The target is the C-terminus of the fuselloviral protein SSV2p09, from Saccharolobus solfataricus.

Target sequence: MINEHYYEGLQDKYDLTLYVKAKDSYYPLVWIDITGSSWTEEQSKERYGESVYAILSAKVEVAIKHDVMGRVWFIHYNDTEDKLKCISALQILNLERQGKIKKDKFERDAKSEYYLIPVSMWKNLVELRVAIKGFYQSFKEYLTRVSGK

Starting antibody Fv, with heavy (H:) and light (L:) chains each numbered sequentially: VH: DVQLQESGPSLVKPSQTLSLTCSVTGDFIFLTEWSWIRKFPGNRLEYMGYVAVFNFTYYNPSLKSRISITRDTSKNQYYLDLNSVTTEDTATYYCANSRGVYWGQGTLVTVSA VL: DIVLTQSPATLSVTPGNSVSLSCRASQSVSDLLHWYQQKSHESPRLLIKFASKLESGIPSRFSGSGSGTDFTLSINSVETEDFGMYFCQQLGGGLHTFGGGTKLEIK

In silico complex, binder last:
């Protein structure tokens, strides 16, 4: 009774979907998209004073439409730190509300809006791992409660 | 099916704290965003705020010093606390999921001396 | 904050006729706009999600259109059960603000 059709098609919008198996069903926990604009760092530093990575605003809008903003995560490879970094759709929206980022158009893609997110605002990949563990633990607790009535 | 039900007092005195509970069945509240909305006399709706994963909250700026939205995932409930109420806070209070598909039945709260 | 302005405030219609209700946003909300119906003593009921998608169980005489700042809810051949309040709600900003509503009433 926890499999939901309102997640239909969401796996086609992002690069990866992480599932947990519950009996004969799969329940999606998080969706992950890997961002990969190879020229974003150099151009963004000239325009914004530090490196930024761009995320299509449409991908954040998909998370809003499916009410999964805290469960959609973006990952990029940070060349300078030689590390993977992450940020959730919910964190992006909260930054926008705080006035710390805004939607903008890139020079070479005038039809699409992007969230331009300075590298200093991206999180260590450990935060995604903690989020996955937290969702998994809460999900197991829910299954125990439902089976116990 | 998802069901939401508001509970709490129907009468609160000015300067007190209005506290309401939303009980959710049929869905897991920790996974998504859960809202409080109120309807004033005269049919005006006001979005009060939400609580989300990792206990992130967002509050209507007009309420930010008075409002607290919290949750208890072990009870599958979330809560509204509105402090320092006045007669202008008299309204029907609804809990709802942030998608707007599921709403509680609403509870009228009157603030009166 | 994003302000939603609904017009007209009141719309009188004879059953069987068609109507259109307007919602205008102070800034673009893309297609992140919902339409609700609320009858007296009832909770709001979601009609149209994301500007144009009909919610499950809603009659096909309801439709939505628009994007950005200008949105329309259309009711083809109004029935007596359709009278009541109609609200738009935007989800493009962090605060999910509502419009002031349009009252649909019998002429």
């Amino acid at each position: 009774m926890i499999n939901e059709h309102y997640y239909e098609g969401l796996q086609d919008k992002y690069d990866l979907t992480l599932y947990v198996k519950a009996k004969d069903s799969y329940y999606p926990l998080v969706w992950i998209d890997i961002t990969g604009s190879s020229w974003t760092e150099e151009q963004s530093k000239e325009r914004y004073g530090e490196s930024v990575y761009a995320i299509l605003s449409a991908k954040v809008e998909v998370a809003i439409k499916h009410d999964v903003m805290g469960r959609v995560w973006f990952i990029h490879y940070n060349d300078t730190e030689d590390k993977l970094k992450c940020i959730s759709a919910l964190q992006i929206l909260n930054l926008e509300r705080q006035g710390k980022i805004k939607k903008d158009k890139f020079e070479r893609d005038a039809k699409s809006e992007y969230y331009l997110i300075p590298v200093s605002m991206w999180k260590n990949l450990v935060e995604l791992r903690v989020a996955i563990k937290g969702f998994y633990q809460s999900f197991k607790e829910y299954l125990t409660r439902v089976s116990g009535k | 099916d998802v069901q939401l039900q508001e509970s709490g007092p129907s009468l609160v005195k000015p300067s007190q704290t209005l506290s309401l509970t939303c009980s959710v069945t049929g869905d897991f509240i920790f996974l998504t965003e859960w809202s409080w909305i109120r309807k004033f006399p005269g049919n005006r709706l006001e979005y009060m705020g939400y609580v989300a994963v990792f206990n992130f909250t967002y509050y209507n700026p007009s309420l930010k010093s008075r409002i607290s939205i919290t949750r208890d995932t072990s009870k599958n409930q979330y809560y509204l606390d509105l402090n320092s109420v006045t007669t202008e806070d008299t309204a029907t209070y609804y809990c709802a999921n942030s998608r707007g598909v599921y709403w509680g039945q609403g509870t009228l709260v009157t603030v009166s001396a | 904050d994003i302000v939603l302005t609904q017009s007209p405030a009141t719309l009188s219609v004879t059953p069987g006729n068609s109507v259109s209700l307007s919602c205008r946003a102070s800034q673009s909300v893309s297609d992140l706009l919902h339409w609700y119906q609320q009858k007296s003593h009832e909770s709001p009921r979601l009609l149209i999600k994301f500007a144009s998608k009909l919610e499950s169980g809603i009659p096909s005489r309801f439709s939505g259109s628009g994007s950005g700042t200008d949105f329309t809810l259309s009711i083809n051949s109004v029935e007596t059960e359709d009278f009541g309040m109609y609200f738009c709600q935007q989800l493009g900003g962090g605060l999910h603000t509502f419009g002031g509503g349009t009252k649909l009433e019998i002429k």

Every structure and effect on binding described here was computed, not measured.

The first trial changed H:glutamate 33 to serine in CDR-H1. The starting design had no reliable pose, so the glutamate's contacts were unknown. Predicted binding went up. H:Ser33 hydrogen-bonded through both backbone and side chain to Asp67, in a target loop (target residues carry no prefix). A small hydroxyl probably suited that carboxylate better than another negative charge did. This variant became the working design.

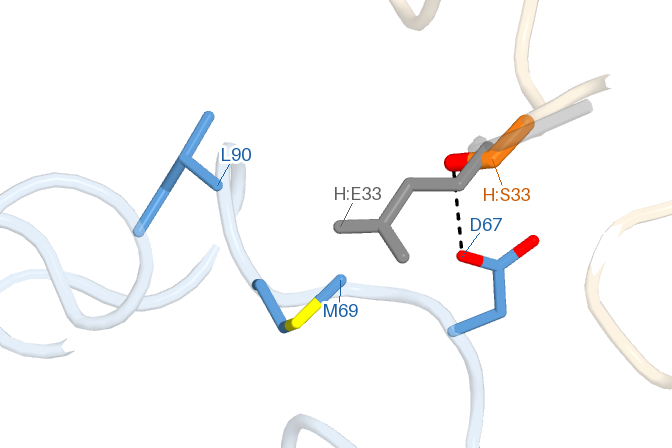
H:glutamate 33 to serine near Asp67, Met69 and Leu90, with the old side chain gray, the new one orange and target residues blue. Dashes in these pictures mark polar contacts in a single prediction; only those that persist from model to model count as bonds in the text.

The second trial changed L:aspartate 31 to tryptophan in CDR-L1. The aspartate formed a salt bridge with Lys65, though it also sat near the like-charged Glu61. Predicted affinity declined steeply, and the mutation was dropped. The model could no longer place the antibody with confidence. Losing the salt bridge, or forcing a bulky ring between charged residues, could have been responsible.

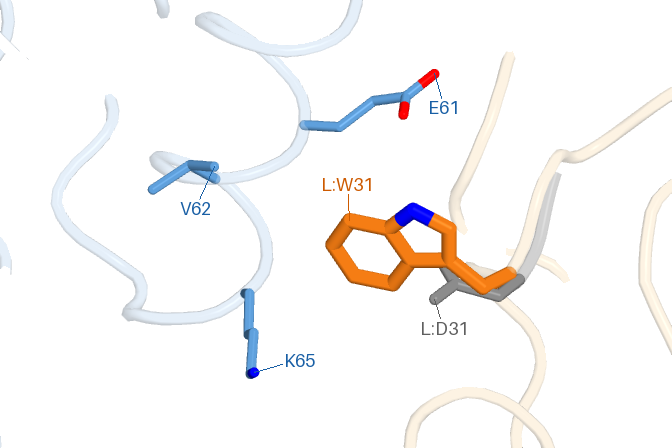
L:aspartate 31 to tryptophan beside Glu61, Val62 and Lys65.

The third trial changed H:serine 98 to phenylalanine in CDR-H3, where the serine made no consistent contact. Modelled binding improved greatly. The ring settled against Ile64, Asp67 and Met69, and H:Tyr50 also came to rest on Met69. The phenylalanine probably covered a largely hydrophobic patch that serine was too small to reach. It joined the working design.

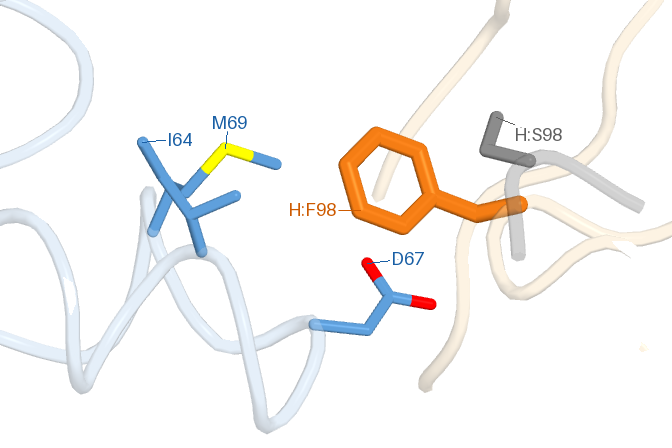
H:serine 98 to phenylalanine with Ile64, Asp67 and Met69.

Next came H:arginine 99 to lysine. The arginine lay against Tyr6 and hydrogen-bonded to it and to the backbone of Lys65. The prediction classed this variant as roughly affinity-preserving. Lysine gave up those hydrogen bonds but touched Tyr6, His66 and Asp67, suggesting that either long, positive side chain could serve. Arginine stayed.

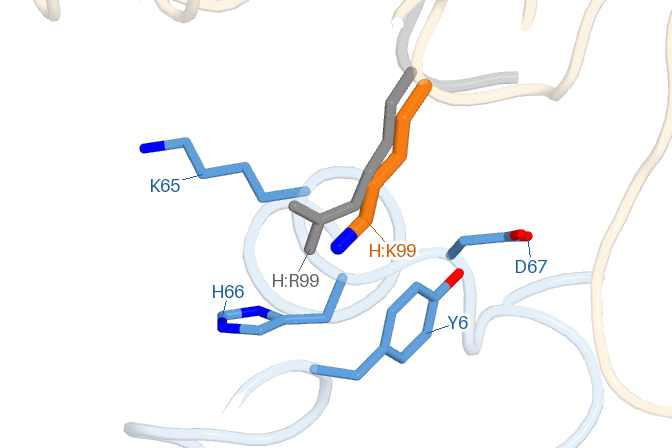
H:arginine 99 to lysine among Tyr6, Lys65, His66 and Asp67.

The fifth trial changed H:serine 33 to glycine, at the residue whose backbone and hydroxyl both bonded to Asp67. On this prediction, binding would be much weaker. Only the backbone bond survived, and new contacts from H:Phe28 to Lys149 and H:Phe56 to Gly70 did not compensate. The hydroxyl probably mattered, although glycine may also have loosened the loop. Serine was retained.

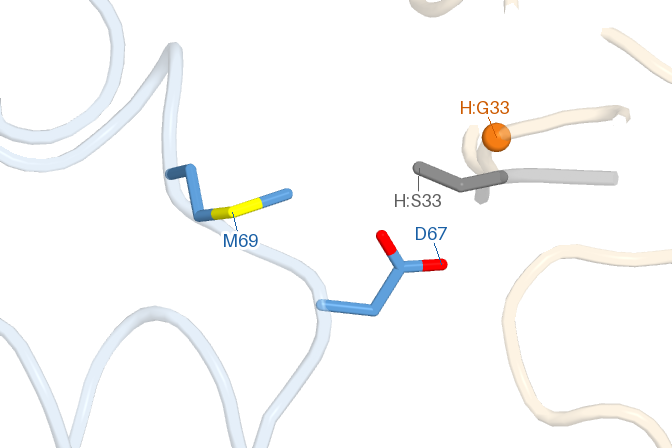
H:serine 33 to glycine near Asp67 and Met69.

The sixth trial changed H:phenylalanine 28 to tyrosine, a CDR-H1 ring resting on Tyr142 and Val146. In the model, the variant engaged the target about as strongly as the working design did. Tyrosine kept those contacts and reached Arg145, which also gained a hydrogen bond from the backbone of H:Ser74. The added hydroxyl seemed merely tolerated, and the mutation was not adopted.

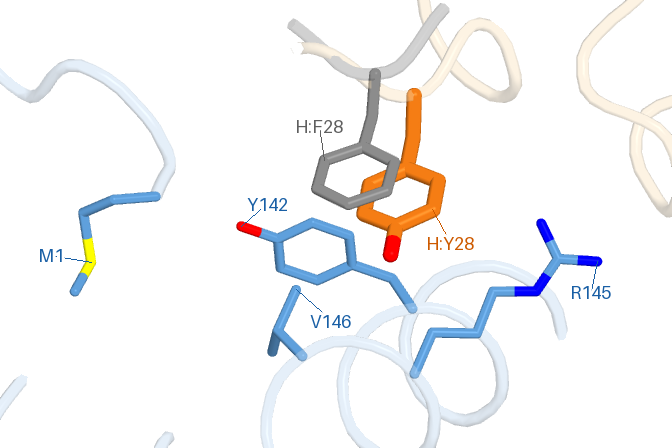
H:phenylalanine 28 to tyrosine beside Tyr142, Arg145 and Val146.

The seventh trial combined H:leucine 31 to phenylalanine, H:tyrosine 58 to phenylalanine and H:arginine 99 to lysine. The leucine touched Phe135 and Phe139, the tyrosine leaned on Arg97 from CDR-H2, and the arginine bonded to Tyr6 and the Lys65 backbone. Predicted binding essentially stayed put. H:Phe31 met Phe139 and Tyr142, H:Phe58 remained on Arg97, and H:Lys99 touched His66 and Asp67. Each swap conserved the general chemistry, though opposing effects could have cancelled. None was kept.

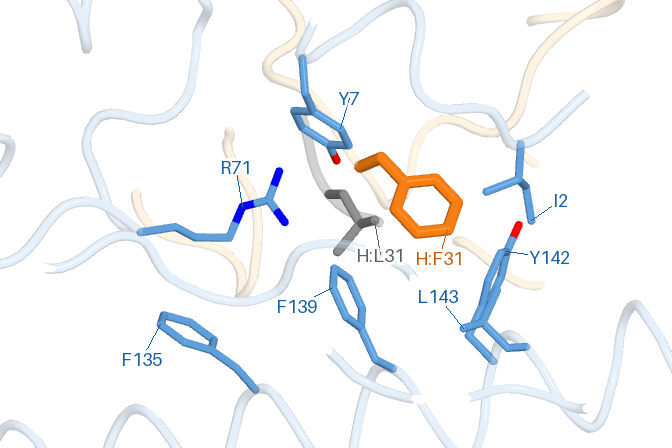
H:leucine 31 to phenylalanine near Phe135, Phe139 and Tyr142.

The eighth trial brought together H:serine 33 to asparagine, H:tyrosine 58 to asparagine and H:phenylalanine 98 to leucine. The old residues respectively bonded to Asp67, leaned on Arg97, and covered Ile64, Asp67 and Met69. Computed affinity fell far below that of the working design. H:Asn33 kept a side-chain bond to Asp67 but lost the backbone one, H:Asn58 hydrogen-bonded to Arg97, and H:Leu98 only grazed Asp67 and Met69. Thinner packing was a plausible cause, but no single mutation could be blamed. All were discarded.

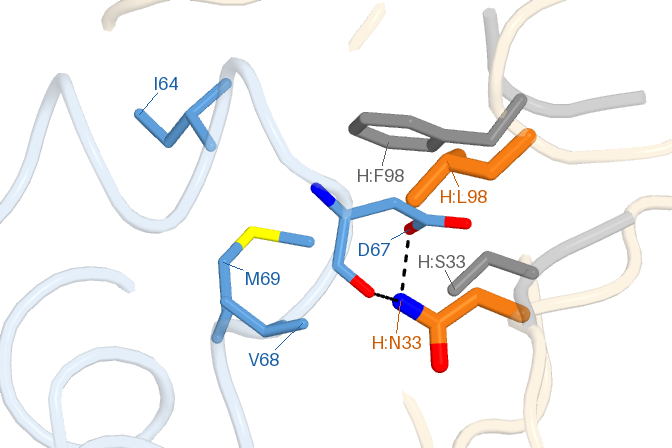
H:serine 33 to asparagine and H:phenylalanine 98 to leucine around Ile64, Asp67 and Met69.

The ninth trial changed H:tyrosine 58 to glutamate, replacing the ring that lay on Arg97. Binding was reduced, according to the model, and tyrosine stayed. The glutamate did form a salt bridge with Arg97, but H:Tyr50 lost touch with Met69 amid other contact shifts. A charge pair, which must compete with water, may have been worth less here than a broad packing surface.

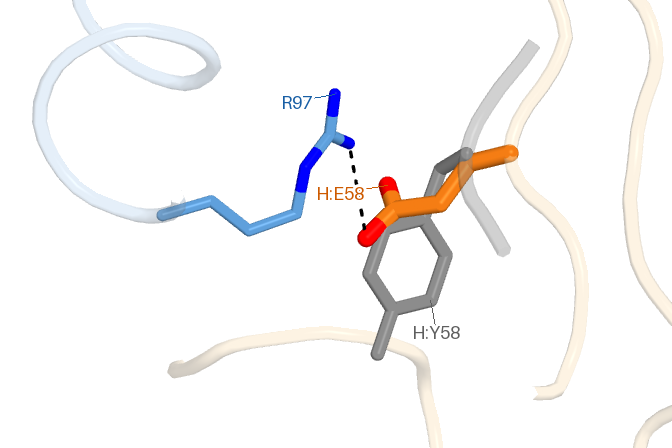
H:tyrosine 58 to glutamate next to Arg97.

The tenth trial combined H:phenylalanine 28 to tyrosine, H:leucine 31 to phenylalanine and, in CDR-L3, L:histidine 96 to proline. The phenylalanine rested on Tyr142 and Val146, the leucine on Phe135 and Phe139, and the histidine had no regular partner. The variant was predicted to enhance affinity, and all three mutations entered the working design.

H:Tyr28 hydrogen-bonded to Glu141 while lying against Tyr142 and Arg145. H:Phe31 spread across Ile2, Arg71, Phe135, Ser138 and Phe139, and neighboring H:Phe30 and H:Thr32 gained contacts. L:Pro96 stayed clear of the target, and the L:Gly94 backbone lost its bond to Arg97. A better-seated CDR-H1 could explain the gain, but both heavy-chain mutations had appeared in neutral trials and the proline was never tested alone, so the credit belonged to the combination.

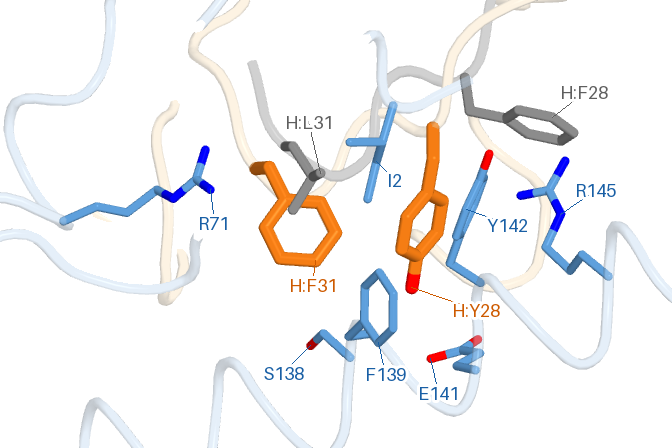
H:leucine 31 to phenylalanine and H:phenylalanine 28 to tyrosine with Ile2, Arg71, Phe139, Glu141, Tyr142 and Arg145.

The eleventh trial changed H:tyrosine 28 to phenylalanine, H:phenylalanine 56 to threonine and H:tyrosine 58 to isoleucine. These rings had touched, in turn, Glu141, Tyr142 and Arg145; Leu90 and Asn94; and Arg97. On this prediction, binding would be little different. H:Phe28 lost the Glu141 bond but remained well packed, H:Thr56 kept only Leu90, and H:Ile58 reached Leu90, Leu93, Asn94 and Arg97. The isoleucine may have made up for the smaller threonine. The working design was unchanged.

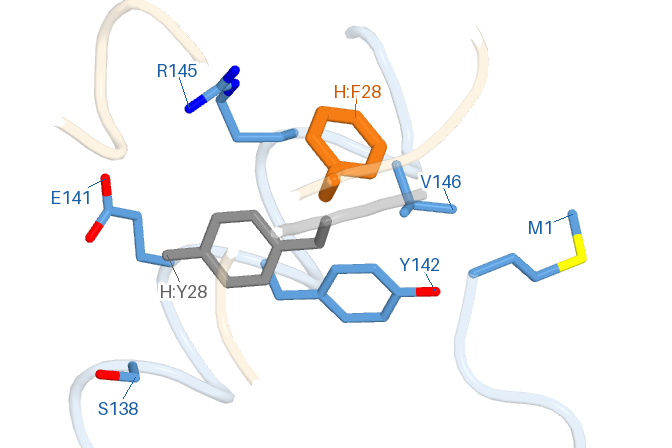
H:tyrosine 28 to phenylalanine near Glu141, Tyr142, Arg145 and Val146.

The twelfth trial changed H:tyrosine 28 to arginine, at the ring that bonded to Glu141 and lay on Tyr142 and Arg145. The modelled variant engaged the target far less strongly and was set aside. The arginine lost those interactions and placed its positive charge near Arg145, while H:Phe31 slipped off Ile2 and Phe135. Repulsion and lost aromatic packing probably unsettled the loop.

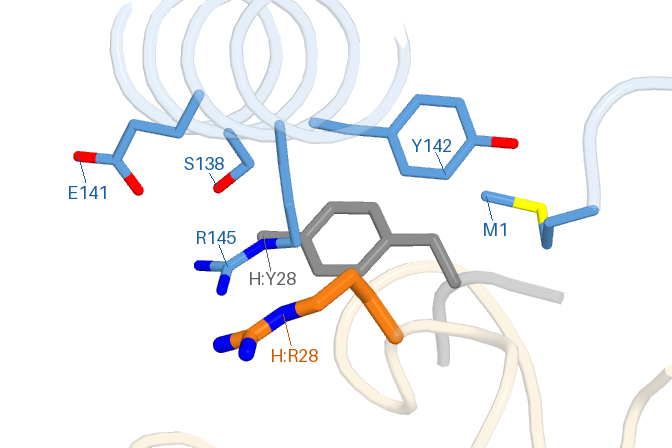
H:tyrosine 28 to arginine beside Glu141, Tyr142 and Arg145.

The thirteenth trial changed H:glycine 26 to alanine, a CDR-H1 position with no lasting target contact. Predicted binding went down, so glycine stayed. Alanine made no steady contact either, yet H:Phe31 lost Ile2 and H:Thr32 lost Asp67. The effect looked indirect: the loop may have needed a backbone shape that glycine adopts more easily.

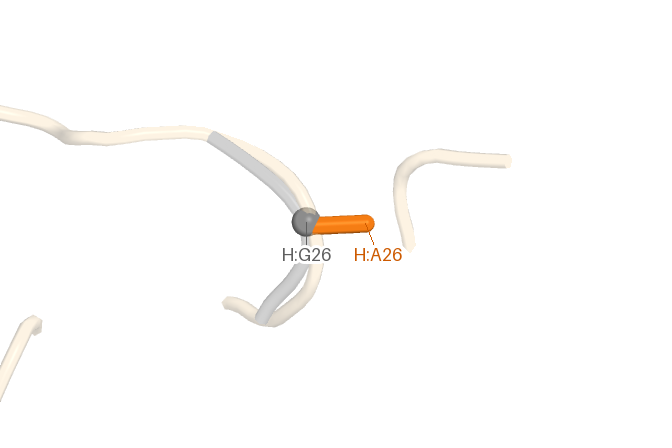
H:glycine 26 to alanine, with no target residue close enough to be drawn.

The fourteenth trial combined H:tyrosine 28 to leucine, H:phenylalanine 98 to leucine and L:glycine 94 to leucine. The tyrosine engaged Glu141, Tyr142 and Arg145, the phenylalanine covered Ile64, Asp67 and Met69, and the glycine just brushed Arg97. Predicted affinity declined sharply, and none was carried forward. H:Leu28 retained only Tyr142 and H:Leu98 only Asp67, while L:Leu94 packed against Arg97. Leucine seemed a poor substitute for the flat rings, though the individual effects could not be separated.

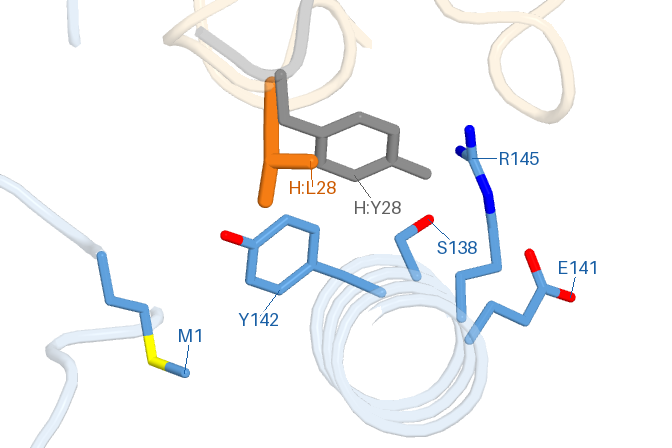
H:tyrosine 28 to leucine near Glu141, Tyr142 and Arg145.

The fifteenth trial changed H:tyrosine 50 to isoleucine, H:phenylalanine 56 to methionine and L:leucine 32 to asparagine. The tyrosine touched Met69 and hydrogen-bonded to Arg97, the phenylalanine lay on Leu90 and Asn94, and the leucine met Glu61, Ile64 and Lys65. Computed binding was greatly reduced. H:Ile50 had no stable contact, H:Met56 kept only Leu90, and L:Asn32 scarcely reached Glu61 and Lys65. Packing losses on both chains probably added up, and the set was rejected.

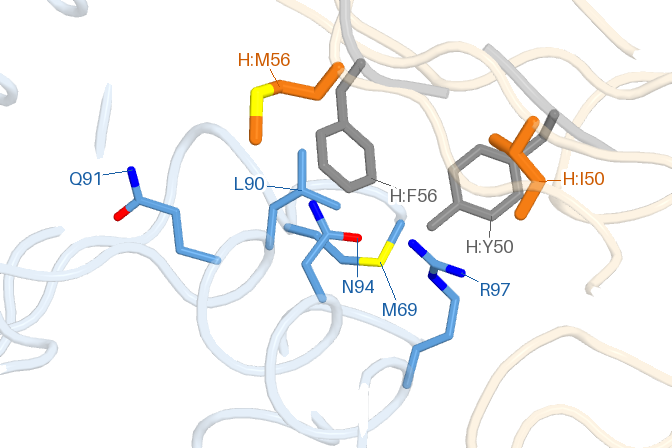
H:phenylalanine 56 to methionine and H:tyrosine 50 to isoleucine around Met69, Leu90, Asn94 and Arg97.

The best design overall came from the tenth trial and carried H:Tyr28, H:Phe31, H:Ser33, H:Phe98 and L:Pro96. It had a confidently modelled interface and was predicted to bind far better than the start.

Final sequence: VH: DVQLQESGPSLVKPSQTLSLTCSVTGDYIFFTSWSWIRKFPGNRLEYMGYVAVFNFTYYNPSLKSRISITRDTSKNQYYLDLNSVTTEDTATYYCANFRGVYWGQGTLVTVSA VL: DIVLTQSPATLSVTPGNSVSLSCRASQSVSDLLHWYQQKSHESPRLLIKFASKLESGIPSRFSGSGSGTDFTLSINSVETEDFGMYFCQQLGGGLPTFGGGTKLEIK

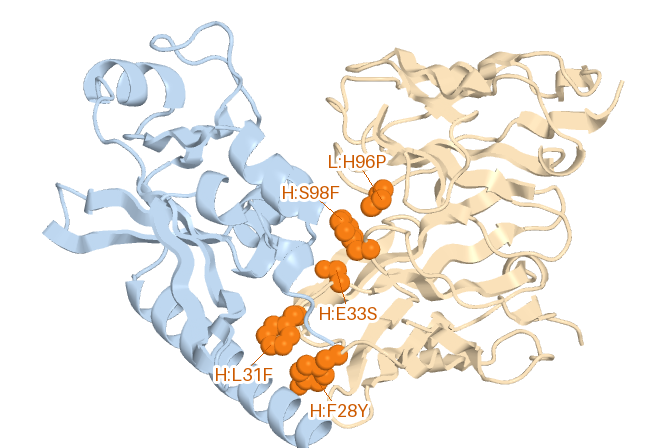
The final complex, with the target pale blue, the binder pale orange and side chains that differ from the start as orange spheres.

Against this target, the predictions favor aromatic packing around a small polar anchor. The clearest preferences are serine at H:33, bonding to Asp67, and phenylalanine at H:98, covering Ile64 and Met69. They also favor tyrosine or phenylalanine at H:28, against Tyr142 and Arg145. In the best model, H:Phe30, H:Phe31, H:Val53 and H:Phe54 gather around Phe135, H:Tyr50 spans Met69 and Arg97, and L:Asp31 and L:Leu32 meet Lys65, though most of these were never tested alone.

There appears to be more freedom at H:99, which accepts arginine or lysine, and at H:58, where aromatic or hydrophobic side chains were tolerated in combinations. The predictions argue against glutamate or glycine at H:33, arginine at H:28, glutamate at H:58, tryptophan at L:31, and combinations that strip away rings without restoring their packing. They also favor keeping H:Gly26, which may shape its loop from outside the interface.